# Side-chain changes in a nanobody against a pyridoxamine 5'-phosphate oxidase family protein

The target was a pyridoxamine 5'-phosphate oxidase family protein from Methanomicrobiaceae.

Target sequence: MVQLTEDLIEAFNALRIIPLATADKNGVPNVAPMGAKTLADPETILVMDNFMQKTVANIRENPKAAIYVWGEGVKGCFQVHGDVTYVNEGEQFETFRKETLERMPNVPAKGMLVIKITDVYTCTAGPGAGDKLI

Starting nanobody, numbered sequentially along the chain: QVQLQESGGGLVQPGGSLRLSCAASGRIEKNANMSWFRQAPGKEREFVATALWSDGLTFYADSVQGRFTVSRDNAKNTVYLQMNSLKPEDTAVYYCAILGGFGYSNGKVYWGQGTQVTVSS

This is the structural model for those sequences.
Amino acid sequence: MVQLTEDLIEAFNALRIIPLATADKNGVPNVAPMGAKTLADPETILVMDNFMQKTVANIRENPKAAIYVWGEGVKGCFQVHGDVTYVNEGEQFETFRKETLERMPNVPAKGMLVIKITDVYTCTAGPGAGDKLI
Amino acid sequence: QVQLQESGGGLVQPGGSLRLSCAASGRIEKNANMSWFRQAPGKEREFVATALWSDGLTFYADSVQGRFTVSRDNAKNTVYLQMNSLKPEDTAVYYCAILGGFGYSNGKVYWGQGTQVTVSS
């Protein structure tokens, strides 16, 4: 359905930490760092829940997220929106958890956020800033 | 620098099977996600399947779910695509790609040259 550009993919991969925004049912926002993350396919981001207490609480009442893909040395600026599910069992979760613990042995690795991308916007300054790309 | 080489394409009858291979050469991070895409004439390139760094973590496009199986041999830096129950609409050039990975420090995207699959009577 939604397909990412190579610039977005390269930016996502290059950035070690990406801000993840959620909100409760009343619209109170929360932003958390997203470190243990990967693109599973062009529509799907996987994120390990290590320390995401408020984020997970928000997703339970309002299963939506936004991420901001921009940083020093990356090309472009993107805001990515998605629908989120939380997974804490099954083969895909256990495989992702195992790999996370091999890289970061001291994290809880409590669950996996599955973000299905719904919209992508540019946030690069200049003509067309804020335009919907996908 | 990474180079990707696909093989195993060919002509097959509807209902038949093919197995594609993609070998990666050069420096590849252990946790690179290896994906398959395809492009039919006059259409945009579309996602087919991904094998994340581990055998147990795979993702498929809806159109191929249950018919195609992606797998990988990390010792050989090779990803495979087993295509069963092939249909004429599966006719395309199939591309191997690396679009990132867990802990992937190189942001670069890599594409292979493609291998033709033709499903026709």

All structures and binding effects described here were computed, not measured.

## Design 1

The binder's CDR2 received two changes, L to K at position 52 and S to K at position 54. L52 had rested against A40 on a target strand, while S54 had only grazed target T95.

Predicted binding was weaker, and the starting design remained the running best. The variant could not be placed reliably. A charged lysine may have been a poor partner for the methyl group of target A40.

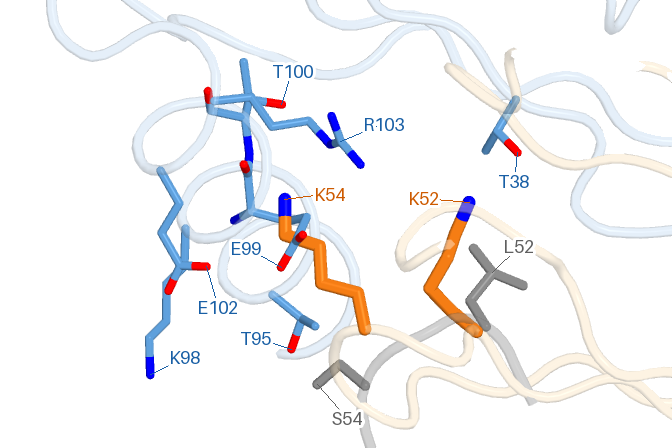
L to K at 52 and S to K at 54, overlaid on the earlier pose near target T38, T95 and E99, with old side chains gray, new ones orange and target residues blue. Throughout, dashed lines are the polar contacts of just the one model drawn; the text follows the consensus of the predictions, so the two can differ.

## Design 2

The changes were N to L at position 31 in CDR1 and V to I at position 109 in CDR3. N31 had lain against target R103. V109 had contacted E6, I9 and E10 on the target's N-terminal helix, with a backbone hydrogen bond to E10.

This pair ranked higher and became the running best. L31 only brushed target E99 and R103, while I109 kept all three helix contacts without the hydrogen bond. Isoleucine's extra carbon may have covered the helix better, though neither change was tested alone.

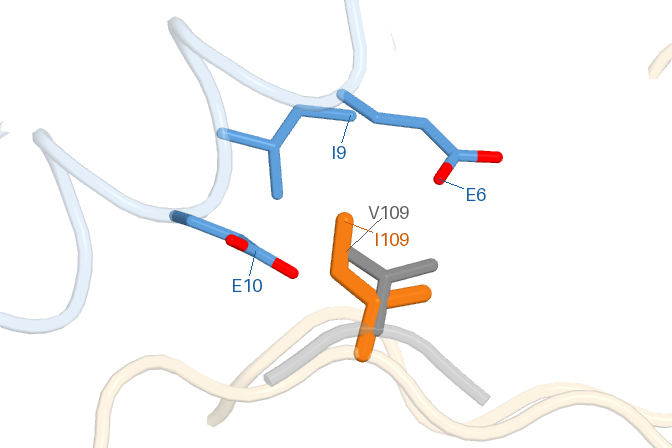
V to I at 109, beside target E6, I9 and E10.

## Design 3

CDR1 took L to N at position 31 and N to L at position 33. L31 had skimmed target E99 and R103, and N33 had hydrogen-bonded to target T38 and the backbone of L39.

The modelled interaction got weaker. N31 touched target E99, and L33 met target L39 without either hydrogen bond. Binder K30 gained a salt bridge to target E102, but binder T50 and L52 lost target A40. Leucine's inability to hydrogen-bond through its side chain probably loosened the hold on the strand.

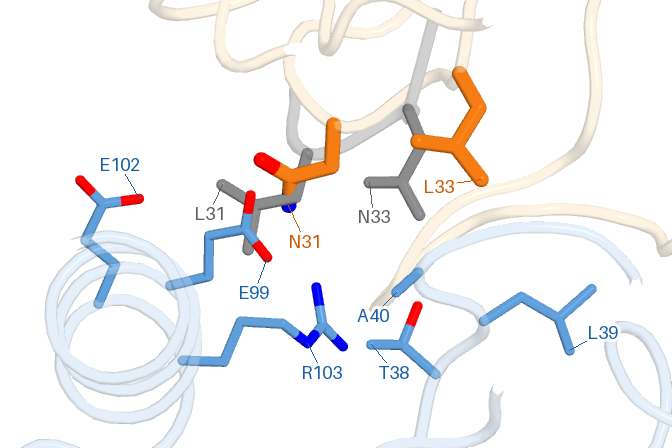
N to L at 33 and L to N at 31, near target T38, L39 and E99.

## Design 4

Next came S to L at position 54 and F to E at position 102 in CDR3. S54 had lightly touched target T95 and E99, while F102 had nestled against target A36, T100 and R103.

Predicted affinity was far lower, with no dependable pose. Replacing an aromatic ring with a carboxylate likely sacrificed nonpolar contact, even with a target arginine nearby.

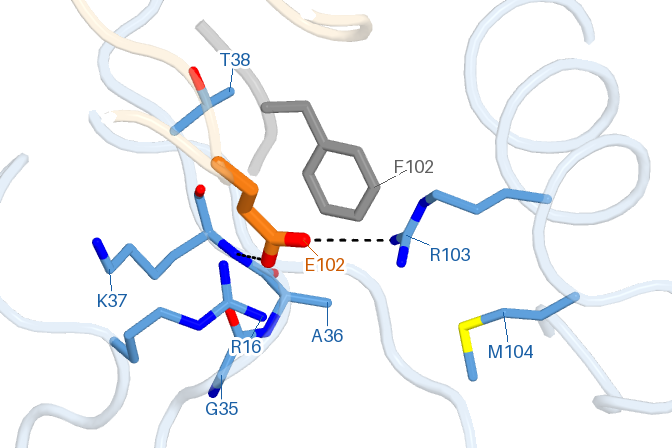
F to E at 102, near target A36, K37 and R103.

## Design 5

This design combined D to N at position 55 in CDR2 with I to T at position 109. D55 had made no lasting contact, whereas I109 had leaned on target E6, I9 and E10.

It came out far behind in the prediction, and its placement was uncertain. Smaller, polar threonine may have covered the helix less well than valine or isoleucine.

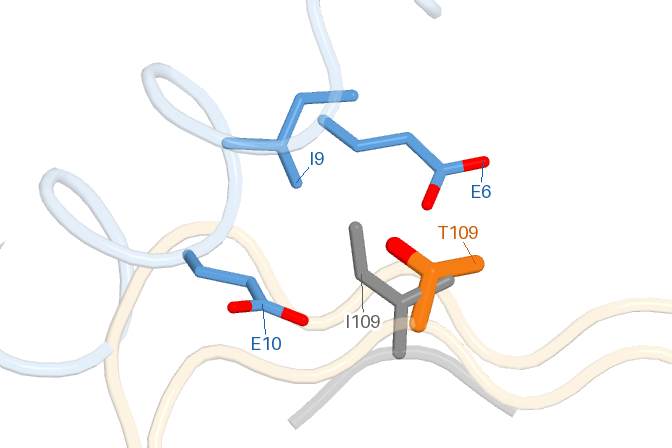
I to T at 109, overlaid on the earlier pose beside target E6, I9 and E10.

## Design 6

The binder took N to D at position 33 and F to L at position 59 in CDR2. N33 had hydrogen-bonded to target T38 and L39, and F59 had covered target A40 and L46.

Predicted binding was much weaker, and no clear pose emerged. Aspartate lacks asparagine's hydrogen-bond donor and leucine lacks the broad ring, so either loss could have mattered.

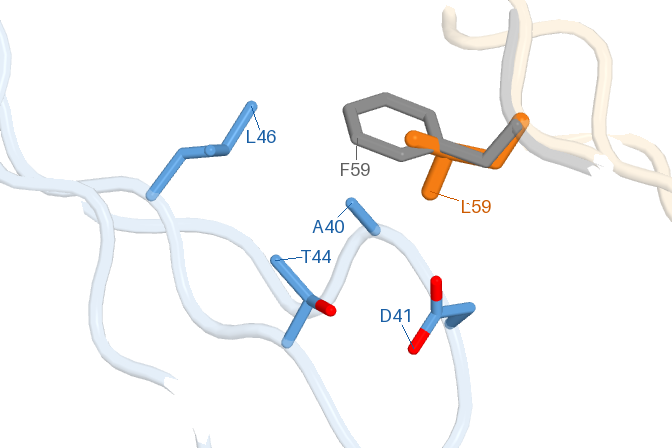
F to L at 59, overlaid on the earlier pose near target A40 and L46.

## Design 7

Two CDR3 changes followed, G to D at position 101 and G to K at position 107. G101 had sat close to target N13, K37 and T38, and G107 close to target E10, N13 and A14.

The design ranked far lower and had no trustworthy pose. Added side chains may have crowded the target or restricted the loop's backbone.

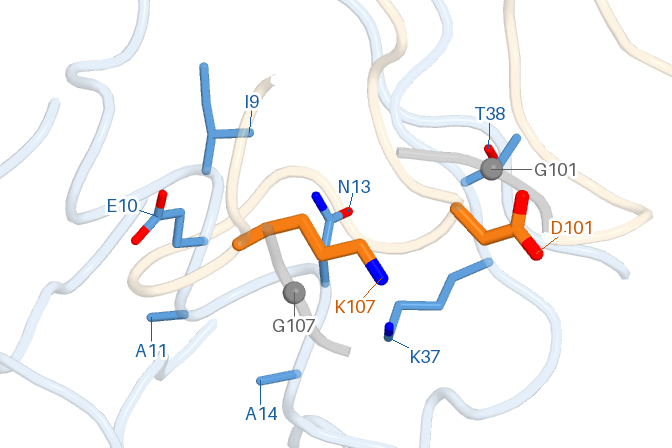
G to D at 101 and G to K at 107, overlaid on the earlier pose near target E10, N13 and K37.

## Design 8

The changes were I to T at position 28 in CDR1 and G to A at position 56 in CDR2. I28 had lacked a steady partner, and G56 had just reached E91 and T95 on a second target helix.

Predicted affinity was higher, making this the running best. T28 stayed clear of the target, while A56 settled against target E91 and binder F59 gained target T44. Some contacts disappeared, including binder N33's hydrogen bond to target T38. The added methyl plausibly filled a small gap, although an indirect effect of T28 remained possible.

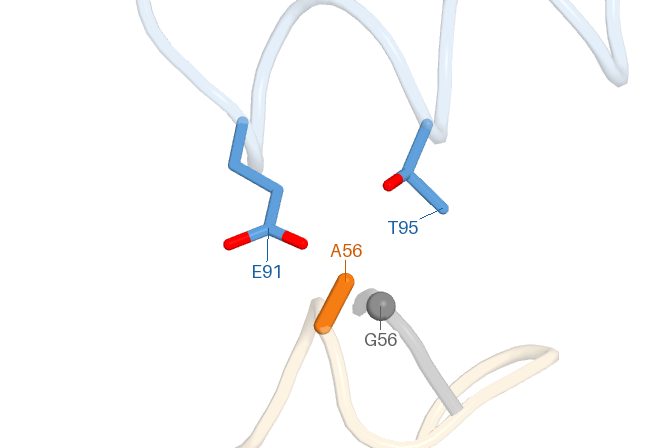
G to A at 56, beside target E91 and T95.

## Design 9

L to F at position 52 was paired with G to D at position 107. L52 had contacted target A40, and G107 had brushed target E10 and N13.

The modelled interaction got much weaker, leaving the pose unresolved. The ring may have been too bulky, or the aspartate repelled by target E10.

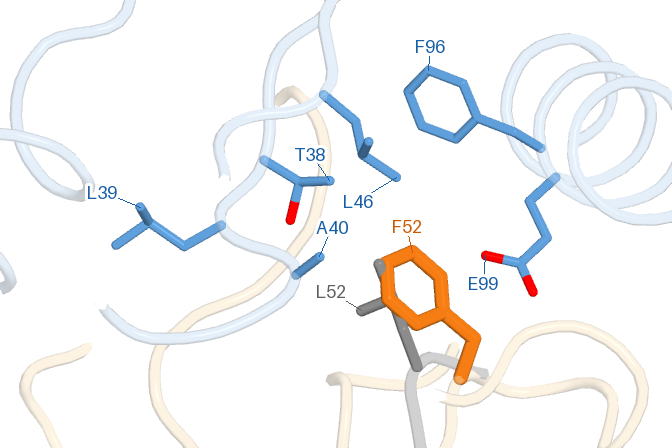
L to F at 52, near target T38, A40 and L46.

## Design 10

This design carried F to V at position 59 and F to K at position 102. F59 had spanned target A40, T44 and L46, while F102 had met target A36, T100 and R103.

It ranked far lower, without a reliable placement. Losing both rings probably removed considerable buried surface, and lysine may have clashed in charge with target R103.

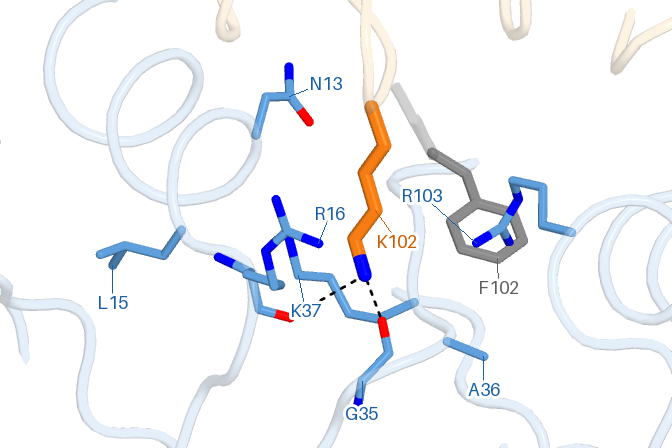
F to K at 102, near target R16, K37 and R103.

## Design 11

The changes were S to Y at position 54 and Y to S at position 104 in CDR3. S54 had made marginal contact with target T95, and Y104 with target R103.

Predicted binding was much weaker. Yet Y54 lay against target T95, K98 and E99 and hydrogen-bonded to the last two, while S104 grazed target N13. These contacts did not explain the result.

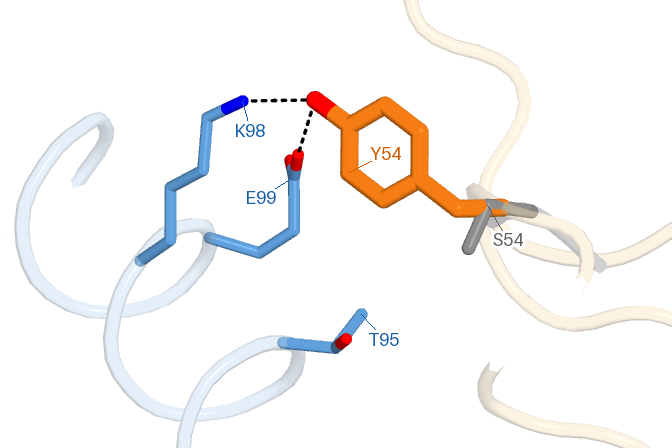
S to Y at 54, beside target T95, K98 and E99.

## Design 12

CDR3 received L to N at position 99 and G to S at position 107. L99 had touched target I9 and formed a backbone hydrogen bond to target N13. G107 had skirted target E10 and N13.

Predicted affinity was far lower, and the pose was doubtful. Polar asparagine likely suited target I9 poorly, and position 107 may have lacked room even for serine.

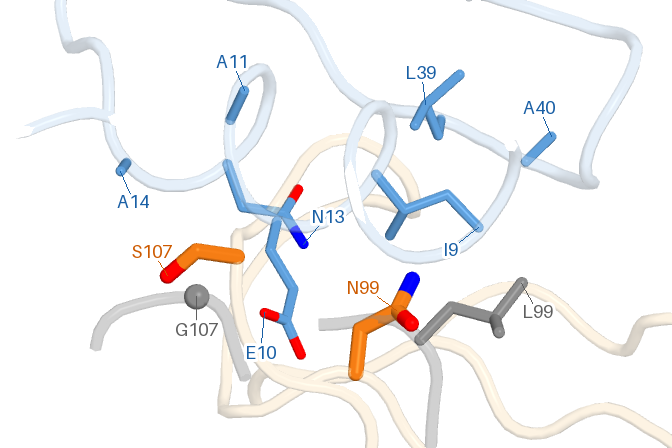
L to N at 99 and G to S at 107, overlaid on the earlier pose near target I9, E10 and N13.

## Design 13

Here L to E at position 52 accompanied G to R at position 100 in CDR3. L52 had rested on target A40, and G100 had just reached target N13.

The pair came out far behind in the prediction, with no settled pose. Burying a charge beside target A40 or crowding the loop with arginine could have been responsible.

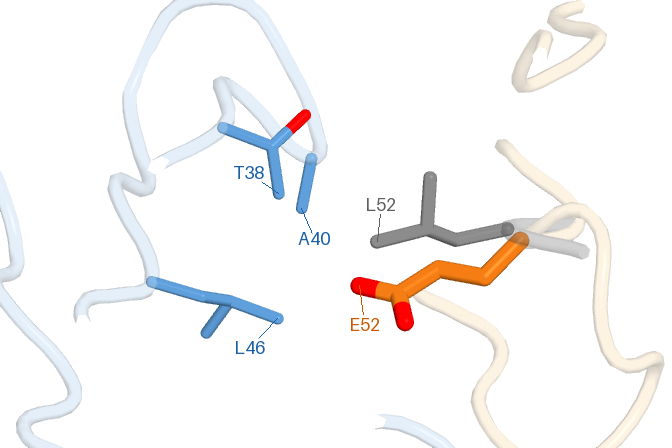
L to E at 52, overlaid on the earlier pose near target T38, A40 and L46.

## Design 14

The binder took L to W at position 52 and F to L at position 102. L52 had adjoined target A40, and F102 target A36, T100 and R103.

The modelled interaction got far weaker, and no convincing pose appeared. Both side chains remained hydrophobic, suggesting that size and shape also mattered.

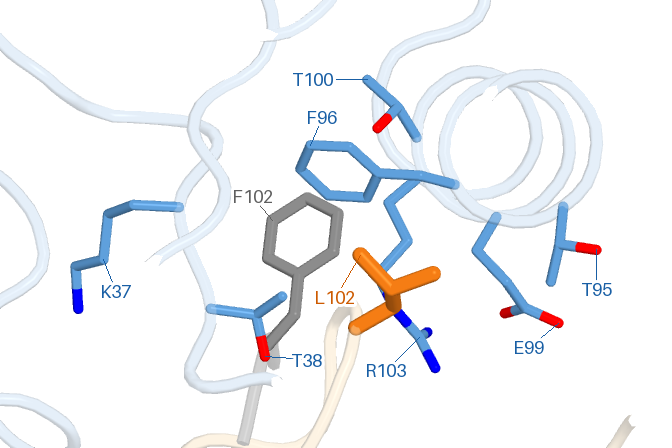
F to L at 102, near target F96, T100 and R103.

## Design 15

CDR1 took K to R at position 30 and L to N at position 31. K30 had only grazed target R103, and L31 had by now no steady contact.

Predicted binding was stronger, and this became the running best. R30 formed salt bridges with target E99 and E102, despite the like charge of nearby R103, which N31 brushed along with E99. Binder N33 regained its hydrogen bond to target T38. Arginine's broad charged group probably suited the paired glutamates, though its effect was not separated from that of N31.

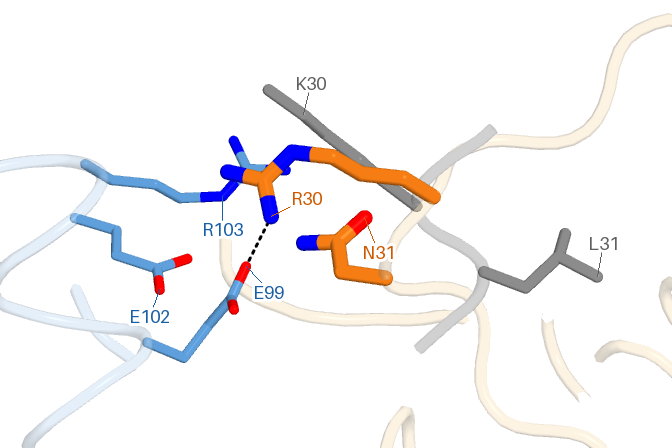
K to R at 30 and L to N at 31, beside target E99, E102 and R103.

## Design 16

The changes were L to V at position 99 and G to E at position 101. L99 had contacted target I9, and the backbones of L99 and G101 had hydrogen-bonded to target N13 and T38, respectively.

The design ranked much lower. V99 merely skimmed target L39, and E101 had no steady partner. The shorter valine or the added glutamate may have dislodged CDR3.

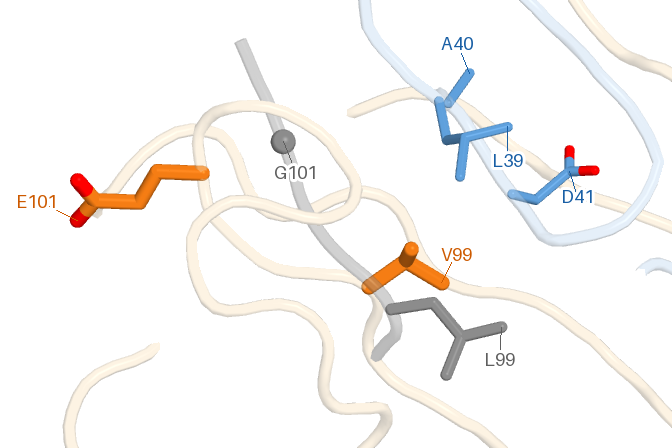
L to V at 99 and G to E at 101, with the old binder overlaid on the new pose near target L39, A40 and D41.

## Design 17

N to D at position 33 was combined with L to Y at position 57 in CDR2. N33 had hydrogen-bonded to target T38 and L39, while L57 had fitted against target Q92, T95 and F96.

Predicted affinity was far lower, and the binder's position was uncertain. A lost hydrogen-bond donor or an oversized ring against the helix could have explained it.

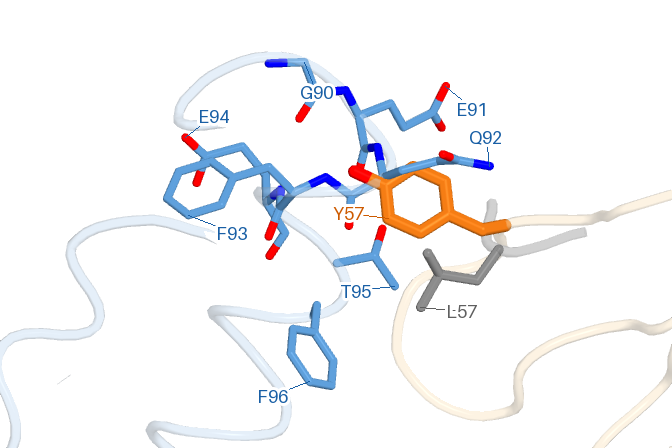
L to Y at 57, overlaid on the earlier pose near target Q92, T95 and F96.

## The overall best

Design 15 was the overall best, ranking far higher than the start with a confidently modelled interface. It carried T28, R30, A56 and I109, with position 31 restored to asparagine.

Final sequence: QVQLQESGGGLVQPGGSLRLSCAASGRTERNANMSWFRQAPGKEREFVATALWSDALTFYADSVQGRFTVSRDNAKNTVYLQMNSLKPEDTAVYYCAILGGFGYSNGKIYWGQGTQVTVSS

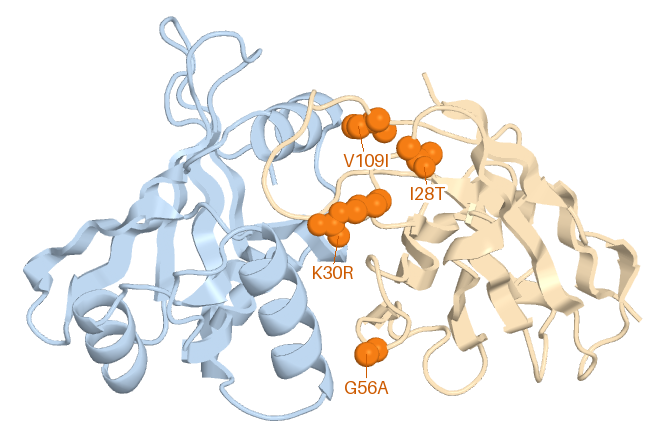
The final complex, with the target pale blue, the binder pale orange and side chains differing from the start as orange spheres.

## What the predictions favored

Because changes came in pairs, preferences at single positions remained inferences. Along the target's strands, the predictions favored a hydrogen-bonding amide at binder position 33, leucine at 52 against target A40, and phenylalanine at 59 over target A40 and L46. Framework F37 and F47 covered target P42.

Against the target helix from E91 to R103, they favored arginine at binder position 30 for the glutamates, small alanine at 56, leucine at 57 and an aromatic ring at 102, alongside the unchanged W53. The N-terminal helix was best matched by aliphatic L99 and I109 of the binder, with framework W111 hydrogen-bonding to target E6.

The predictions argued against enlarging binder S54, replacing the CDR3 glycines at 100, 101 and 107, removing the rings at 59, 102 and 104, or putting charge or extra bulk at 52.